# Side-chain replacements in a minibinder against a DUF2524 protein

The starting design is a 71-residue minibinder that lays two helices against a DUF2524 domain-containing protein from Bacillota. All structures and outcomes here are computed, and none has been confirmed by experiment.

Target sequence: MSCSSLKNRFEEMKNDGNLNFNDAITLYNDLQGSLDAHRMELVDLQAANETARAEHLEQHIQDGERMLAEIHKMTLS

Starting design: DIIKIIDKIIKILIKIARRINKSIDKANAKGKGGKSKKTQQILFKVIISLLRFLHAIRRKIIRAALKKKKD

The binder's second helix supplies most of the interface. Its Phe44, Ile47, Ile48 and Leu51 cover a largely hydrophobic patch around target Phe21, Ile25 and Tyr28, while its His55 and Arg58 meet polar residues farther along. The first helix touches target Asn22 and Asn29. Each mutant is made from, and compared with, the best design so far, called the template.

## 1. H55S

Problem: Binder His55, in helix 2, hydrogen-bonds to target Asn29 and rests against Gln32. Can serine do this job?

Solution: H55S underperforms badly in silico, and no reliable pose emerges. Serine is polar too, but probably too short to reproduce the ring's contacts.

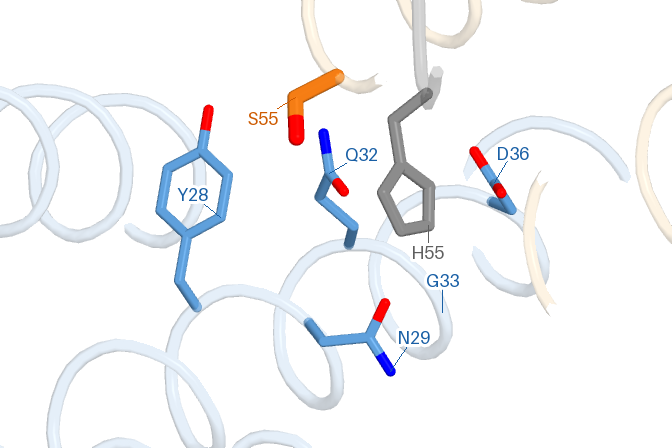
H55S, with the old side chain in gray, the new in orange, and target residues including Asn29 and Gln32 in blue. In every panel, a dashed line is a polar contact in that particular model; the description keeps to bonds found in a majority of the models.

## 2. F44L

Problem: Binder Phe44, in helix 2, nestles among target Leu19, Phe21, Ala24, Ile25, Met74 and Thr75. What happens with leucine?

Solution: The replacement is predicted to weaken binding greatly. The binder cannot be placed with confidence, suggesting that this broad hydrophobic patch needs the larger, flat ring.

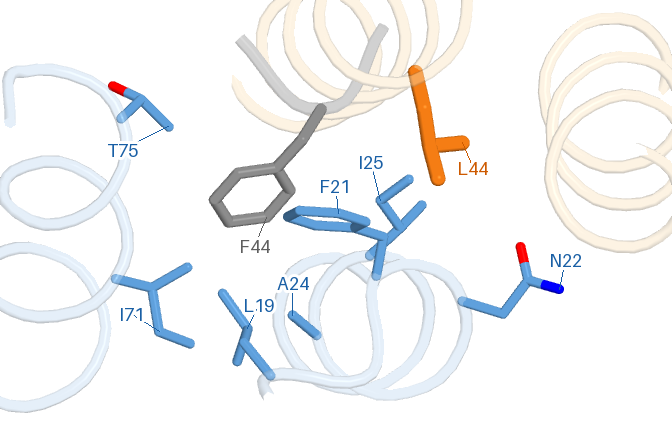
F44L laid onto the template's pose, near target Phe21, Ala24 and Ile25.

## 3. T39A

Problem: Binder Thr39, in helix 2, makes no lasting target contact. Does alanine change anything?

Solution: Predicted binding is about the same, so the template stays. Alanine makes no steady contact either. Elsewhere, binder Ala17 and Asn21 meet target Phe21 and the hydrogen bond to target Asn22 disappears, apparently at little net cost.

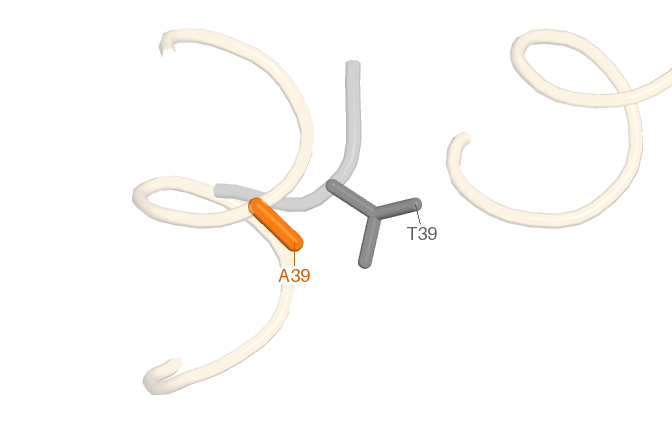
T39A, with no target residue close enough to draw.

## 4. L51Q

Problem: Binder Leu51, in helix 2, leans on target Tyr28. How does polar glutamine fare?

Solution: It ties with the template in silico and is not kept. Glutamine still touches Tyr28 and adds hydrogen bonds to the target backbone at Ile25 and Asn29. These may just repay the cost of removing its amide from water.

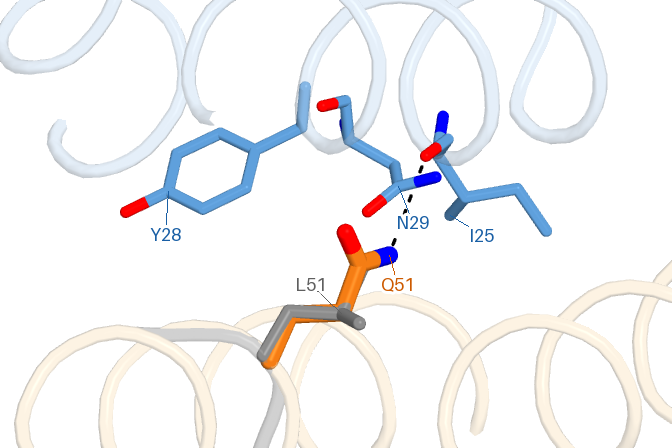
L51Q beside target Ile25, Tyr28 and Asn29.

## 5. K37D

Problem: Binder Lys37, in helix 2, only grazes target Asn18 and Phe21. What does reversing its charge do?

Solution: Binding is predicted to weaken sharply. Aspartate has no steady partner, and the shifts elsewhere resemble those of the neutral T39A, so contacts do not explain the loss. Altered electrostatics or aspartate's low helix propensity may contribute.

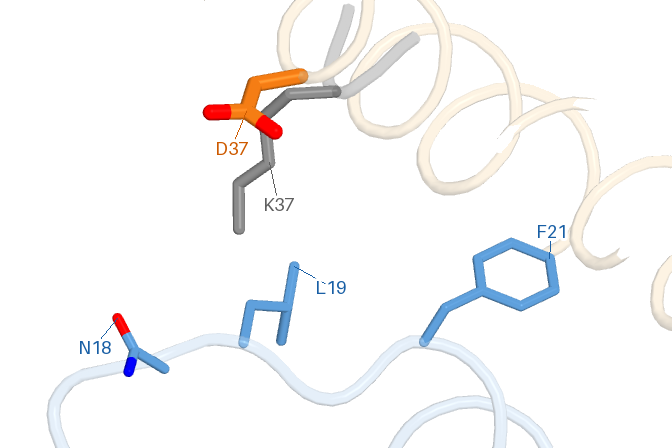
K37D near target Asn18, Leu19 and Phe21.

## 6. Q40S

Problem: Binder Gln40, in helix 2, lies against target Phe21. What follows from shortening it to serine?

Solution: The computed result hardly moves, and the template stands. Serine merely brushes target Phe21 and Leu76, while binder Ala17 and Asn21 take up contact with Phe21. A small polar side chain seems sufficient here.

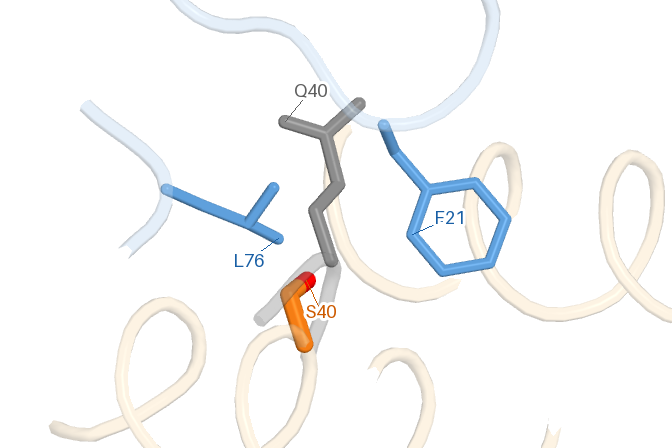
Q40S with target Phe21 and Leu76.

## 7. H55M

Problem: Can methionine, long and flexible, stand in for binder His55 against target Asn29 and Gln32?

Solution: This mutant underperforms severely in silico and yields no trustworthy pose. Since serine also loses, the site probably favors histidine's combination of reach, shape and hydrogen bonding.

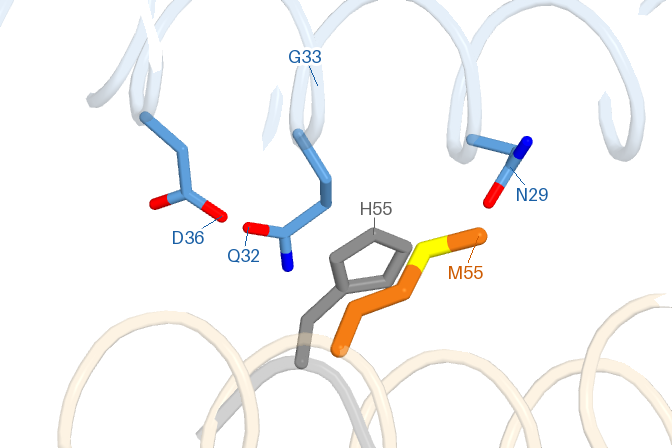
H55M laid onto the template's pose, near target Asn29, Gln32 and Asp36.

## 8. N21T

Problem: Binder Asn21, in helix 1, touches and hydrogen-bonds to target Asn22. How does threonine compare?

Solution: The two perform about equally in silico, and asparagine stays. Threonine preserves both interactions, probably because its hydroxyl can substitute for the amide.

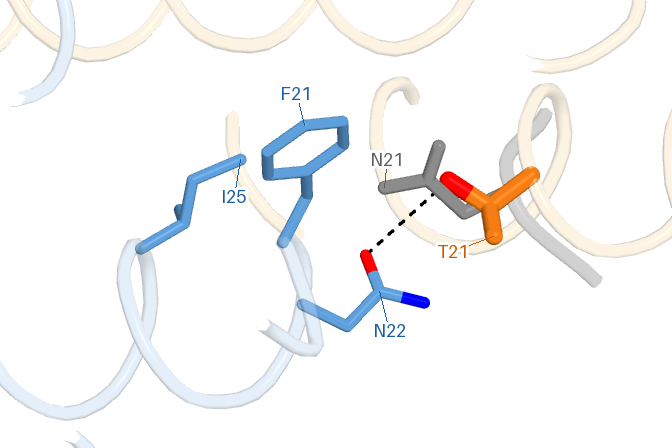
N21T beside target Phe21, Asn22 and Ile25.

## 9. K45L

Problem: Binder Lys45, in helix 2, rests on target Thr75. What does hydrophobic leucine do here?

Solution: K45L is predicted to weaken binding substantially. Leucine reaches target His72 and Leu76, but binder Phe44, Ile48 and Arg52 lose target Met74, Thr75 and His72, respectively. The new packing may come at the expense of its neighbors' fit.

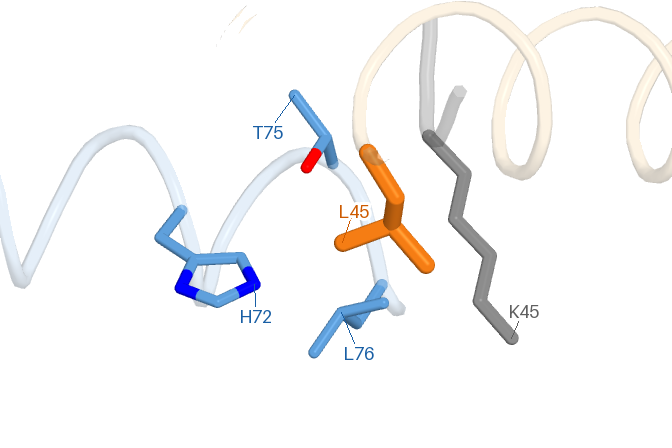
K45L with target His72, Thr75 and Leu76.

## 10. Q40Y

Problem: Binder Gln40 touches the aromatic target Phe21. What if it becomes tyrosine, itself aromatic?

Solution: The mutant underperforms by a wide margin in silico, with no dependable pose. Given that serine is tolerated, a bulky, largely hydrophobic side chain may disrupt the fit at this edge of the interface.

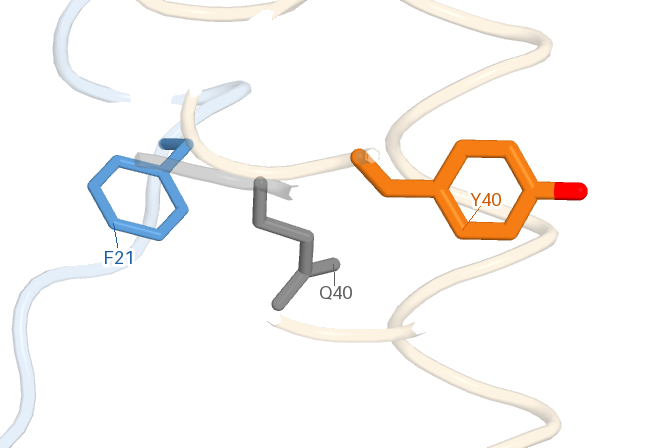
Q40Y laid onto the template's pose, beside target Phe21.

## 11. R58N

Problem: Binder Arg58, in helix 2, forms a salt bridge with target Asp36. Can asparagine serve instead?

Solution: R58N is predicted to weaken binding. Asparagine, shorter and uncharged, holds no steady target contact, so the missing salt bridge is the likely cause.

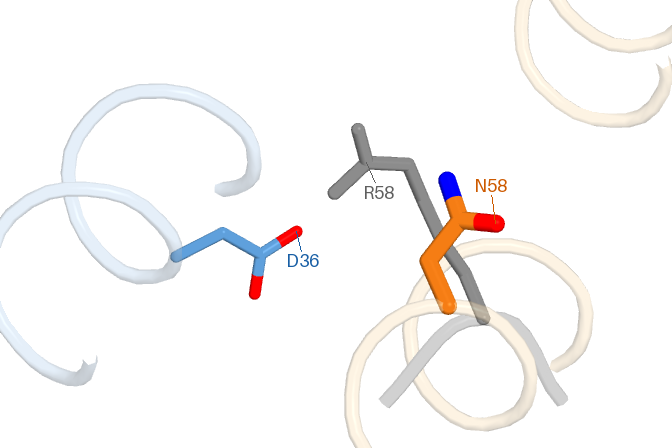
R58N near target Asp36.

## 12. I48L

Problem: Binder Ile48, in helix 2, sits among target Ile25, Tyr28, His72 and Thr75. Does its isomer leucine behave differently?

Solution: I48L outperforms the template in silico and takes its place. Leucine keeps target Ile25, Tyr28 and His72, and trades Thr75 for the more hydrophobic Ile71. Branching farther from the backbone may suit both this pocket and the helix. Contacts also shift around target Phe21, but similar shifts accompany neutral and losing mutants.

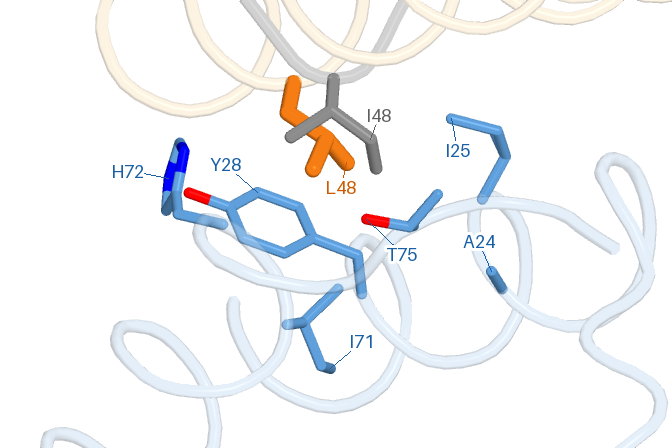
I48L among target Ile25, Tyr28, Ile71, His72 and Thr75.

## 13. N28I

Problem: Binder Asn28, in helix 1, has no regular partner on the target. What is the effect of isoleucine?

Solution: The replacement is predicted to strengthen binding, and it joins I48L in the template. Isoleucine has no steady partner either, although binder Gln40 now meets target Leu76. Direct contacts do not explain the gain, which might reflect how the binder's own helices settle together.

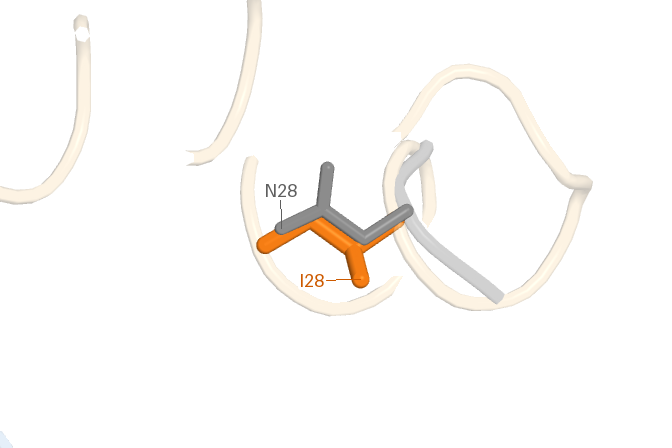
N28I, with no target residue near enough to show.

## 14. L66K

Problem: Binder Leu66, late in helix 2, makes no persistent target contact. How does lysine fare?

Solution: It makes little difference in silico and is not adopted. Lysine forms a salt bridge with target Asp44, but the bridge from binder Arg58 to target Asp36 disappears. The changes may cancel.

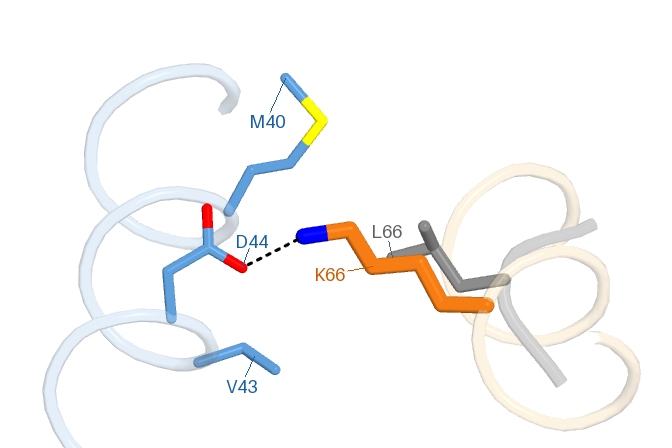
L66K near target Met40, Val43 and Asp44.

## 15. Q40L

Problem: In the current template, binder Gln40 lies against target Leu76. What happens when it too becomes leucine?

Solution: Q40L is predicted to weaken binding drastically, and the binder's placement becomes uncertain. Taken with serine and tyrosine, this suggests that the position prefers a modest polar side chain despite its hydrophobic neighbor.

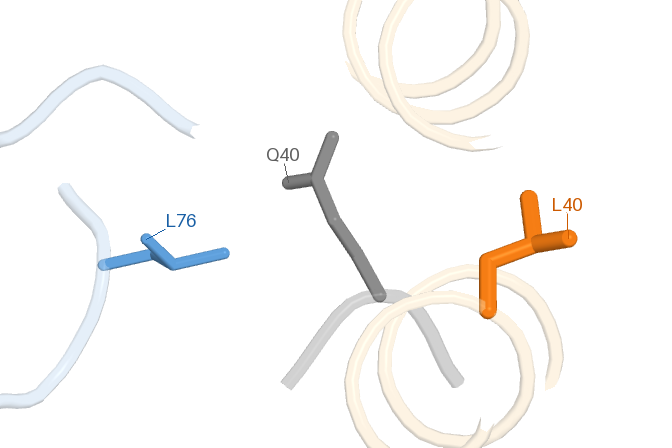
Q40L laid onto the template's pose, beside target Leu76.

## 16. R52Y

Problem: Binder Arg52, in helix 2, leans against target His72. What does a tyrosine ring do there?

Solution: R52Y underperforms heavily in silico. Tyrosine touches target Tyr28, His72 and Leu76 and hydrogen-bonds to Thr75. However, the pose shifts, and binder Lys37 and Gln41 lose hydrogen bonds to the target backbone at Ser77 and Met74. Accommodating the ring seems to cost more than it gains.

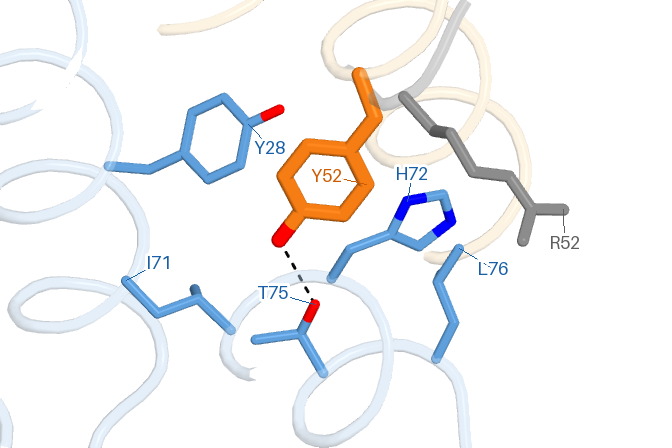
R52Y, with the template laid onto the new pose, near target Tyr28, His72, Thr75 and Leu76.

## 17. I47T

Problem: Binder Ile47, in helix 2, contacts target Ile25. How does the smaller, more polar threonine compare?

Solution: Predicted binding is essentially unchanged, and isoleucine stays. Threonine still touches target Ile25, perhaps because it branches similarly and retains a methyl group.

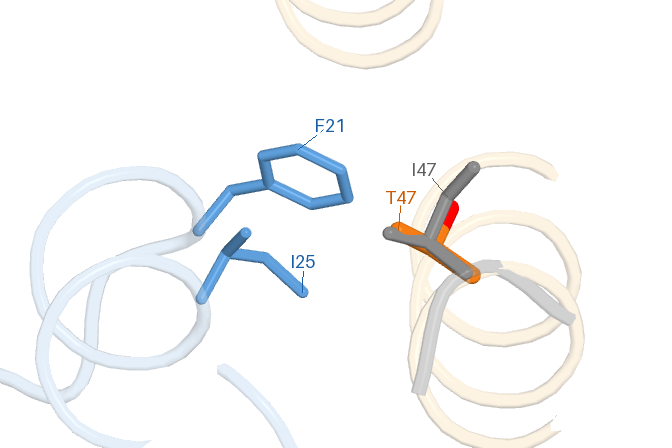
I47T beside target Phe21 and Ile25.

## 18. K8R

Problem: Binder Lys8, in helix 1, has no stable target contact. Does arginine alter the result?

Solution: The mutant comes out level in silico and is not carried forward. Arginine keeps the charge and gains no contact, so the interface is probably undisturbed.

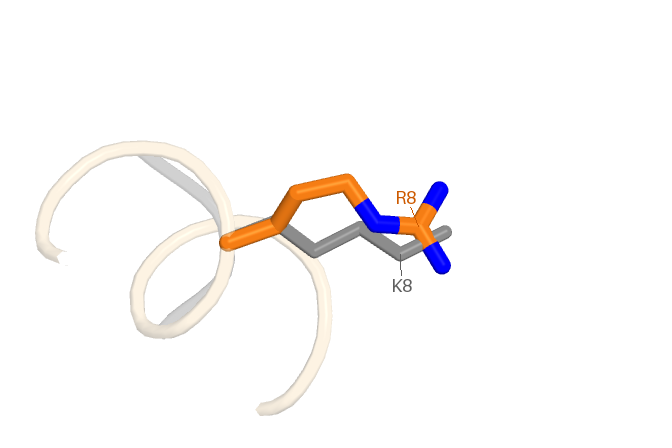
K8R, with no target residue within drawing range.

## What this target wants from a binder

The best design carries N28I and I48L. It outperforms the starting design in silico, and its interface is predicted with confidence.

Final design: DIIKIIDKIIKILIKIARRINKSIDKAIAKGKGGKSKKTQQILFKVILSLLRFLHAIRRKIIRAALKKKKD

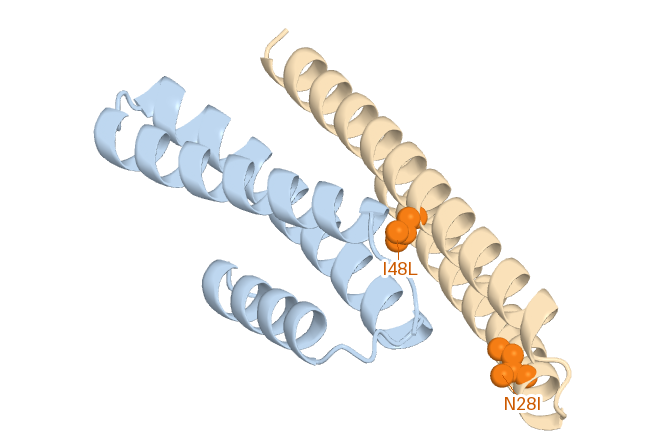
The final complex, with the target in pale blue, the binder in pale orange, and the N28I and I48L side chains as orange spheres.

The predictions favor a hydrophobic center on helix 2. Aromatic Phe44 covers target Phe21, Ala24, Ile25 and Leu76, while binder Leu48 fits among target Ile25, Tyr28, Ile71 and His72. Binder positions 47 and 51 are more forgiving, accepting threonine and glutamine, respectively. Away from the interface, isoleucine is preferred to asparagine at binder position 28, for reasons that remain unclear.

Beside that center, the predictions favor polar side chains long enough to reach their partners. Binder His55 hydrogen-bonds to target Asn29 and Asp36, and binder Arg58 pairs its charge with the same aspartate. Binder Lys37, Gln41 and Lys45 hydrogen-bond to the backbone near the target's C terminus.

The modelled results argue against shrinking binder Phe44 to leucine, exchanging His55 for serine or methionine, replacing Arg58 with asparagine, or placing aspartate at position 37. They also discourage bulky hydrophobic replacements at binder positions 40, 45 and 52. At the last two, new local contacts come with losses elsewhere, so a replacement is best judged across the whole interface.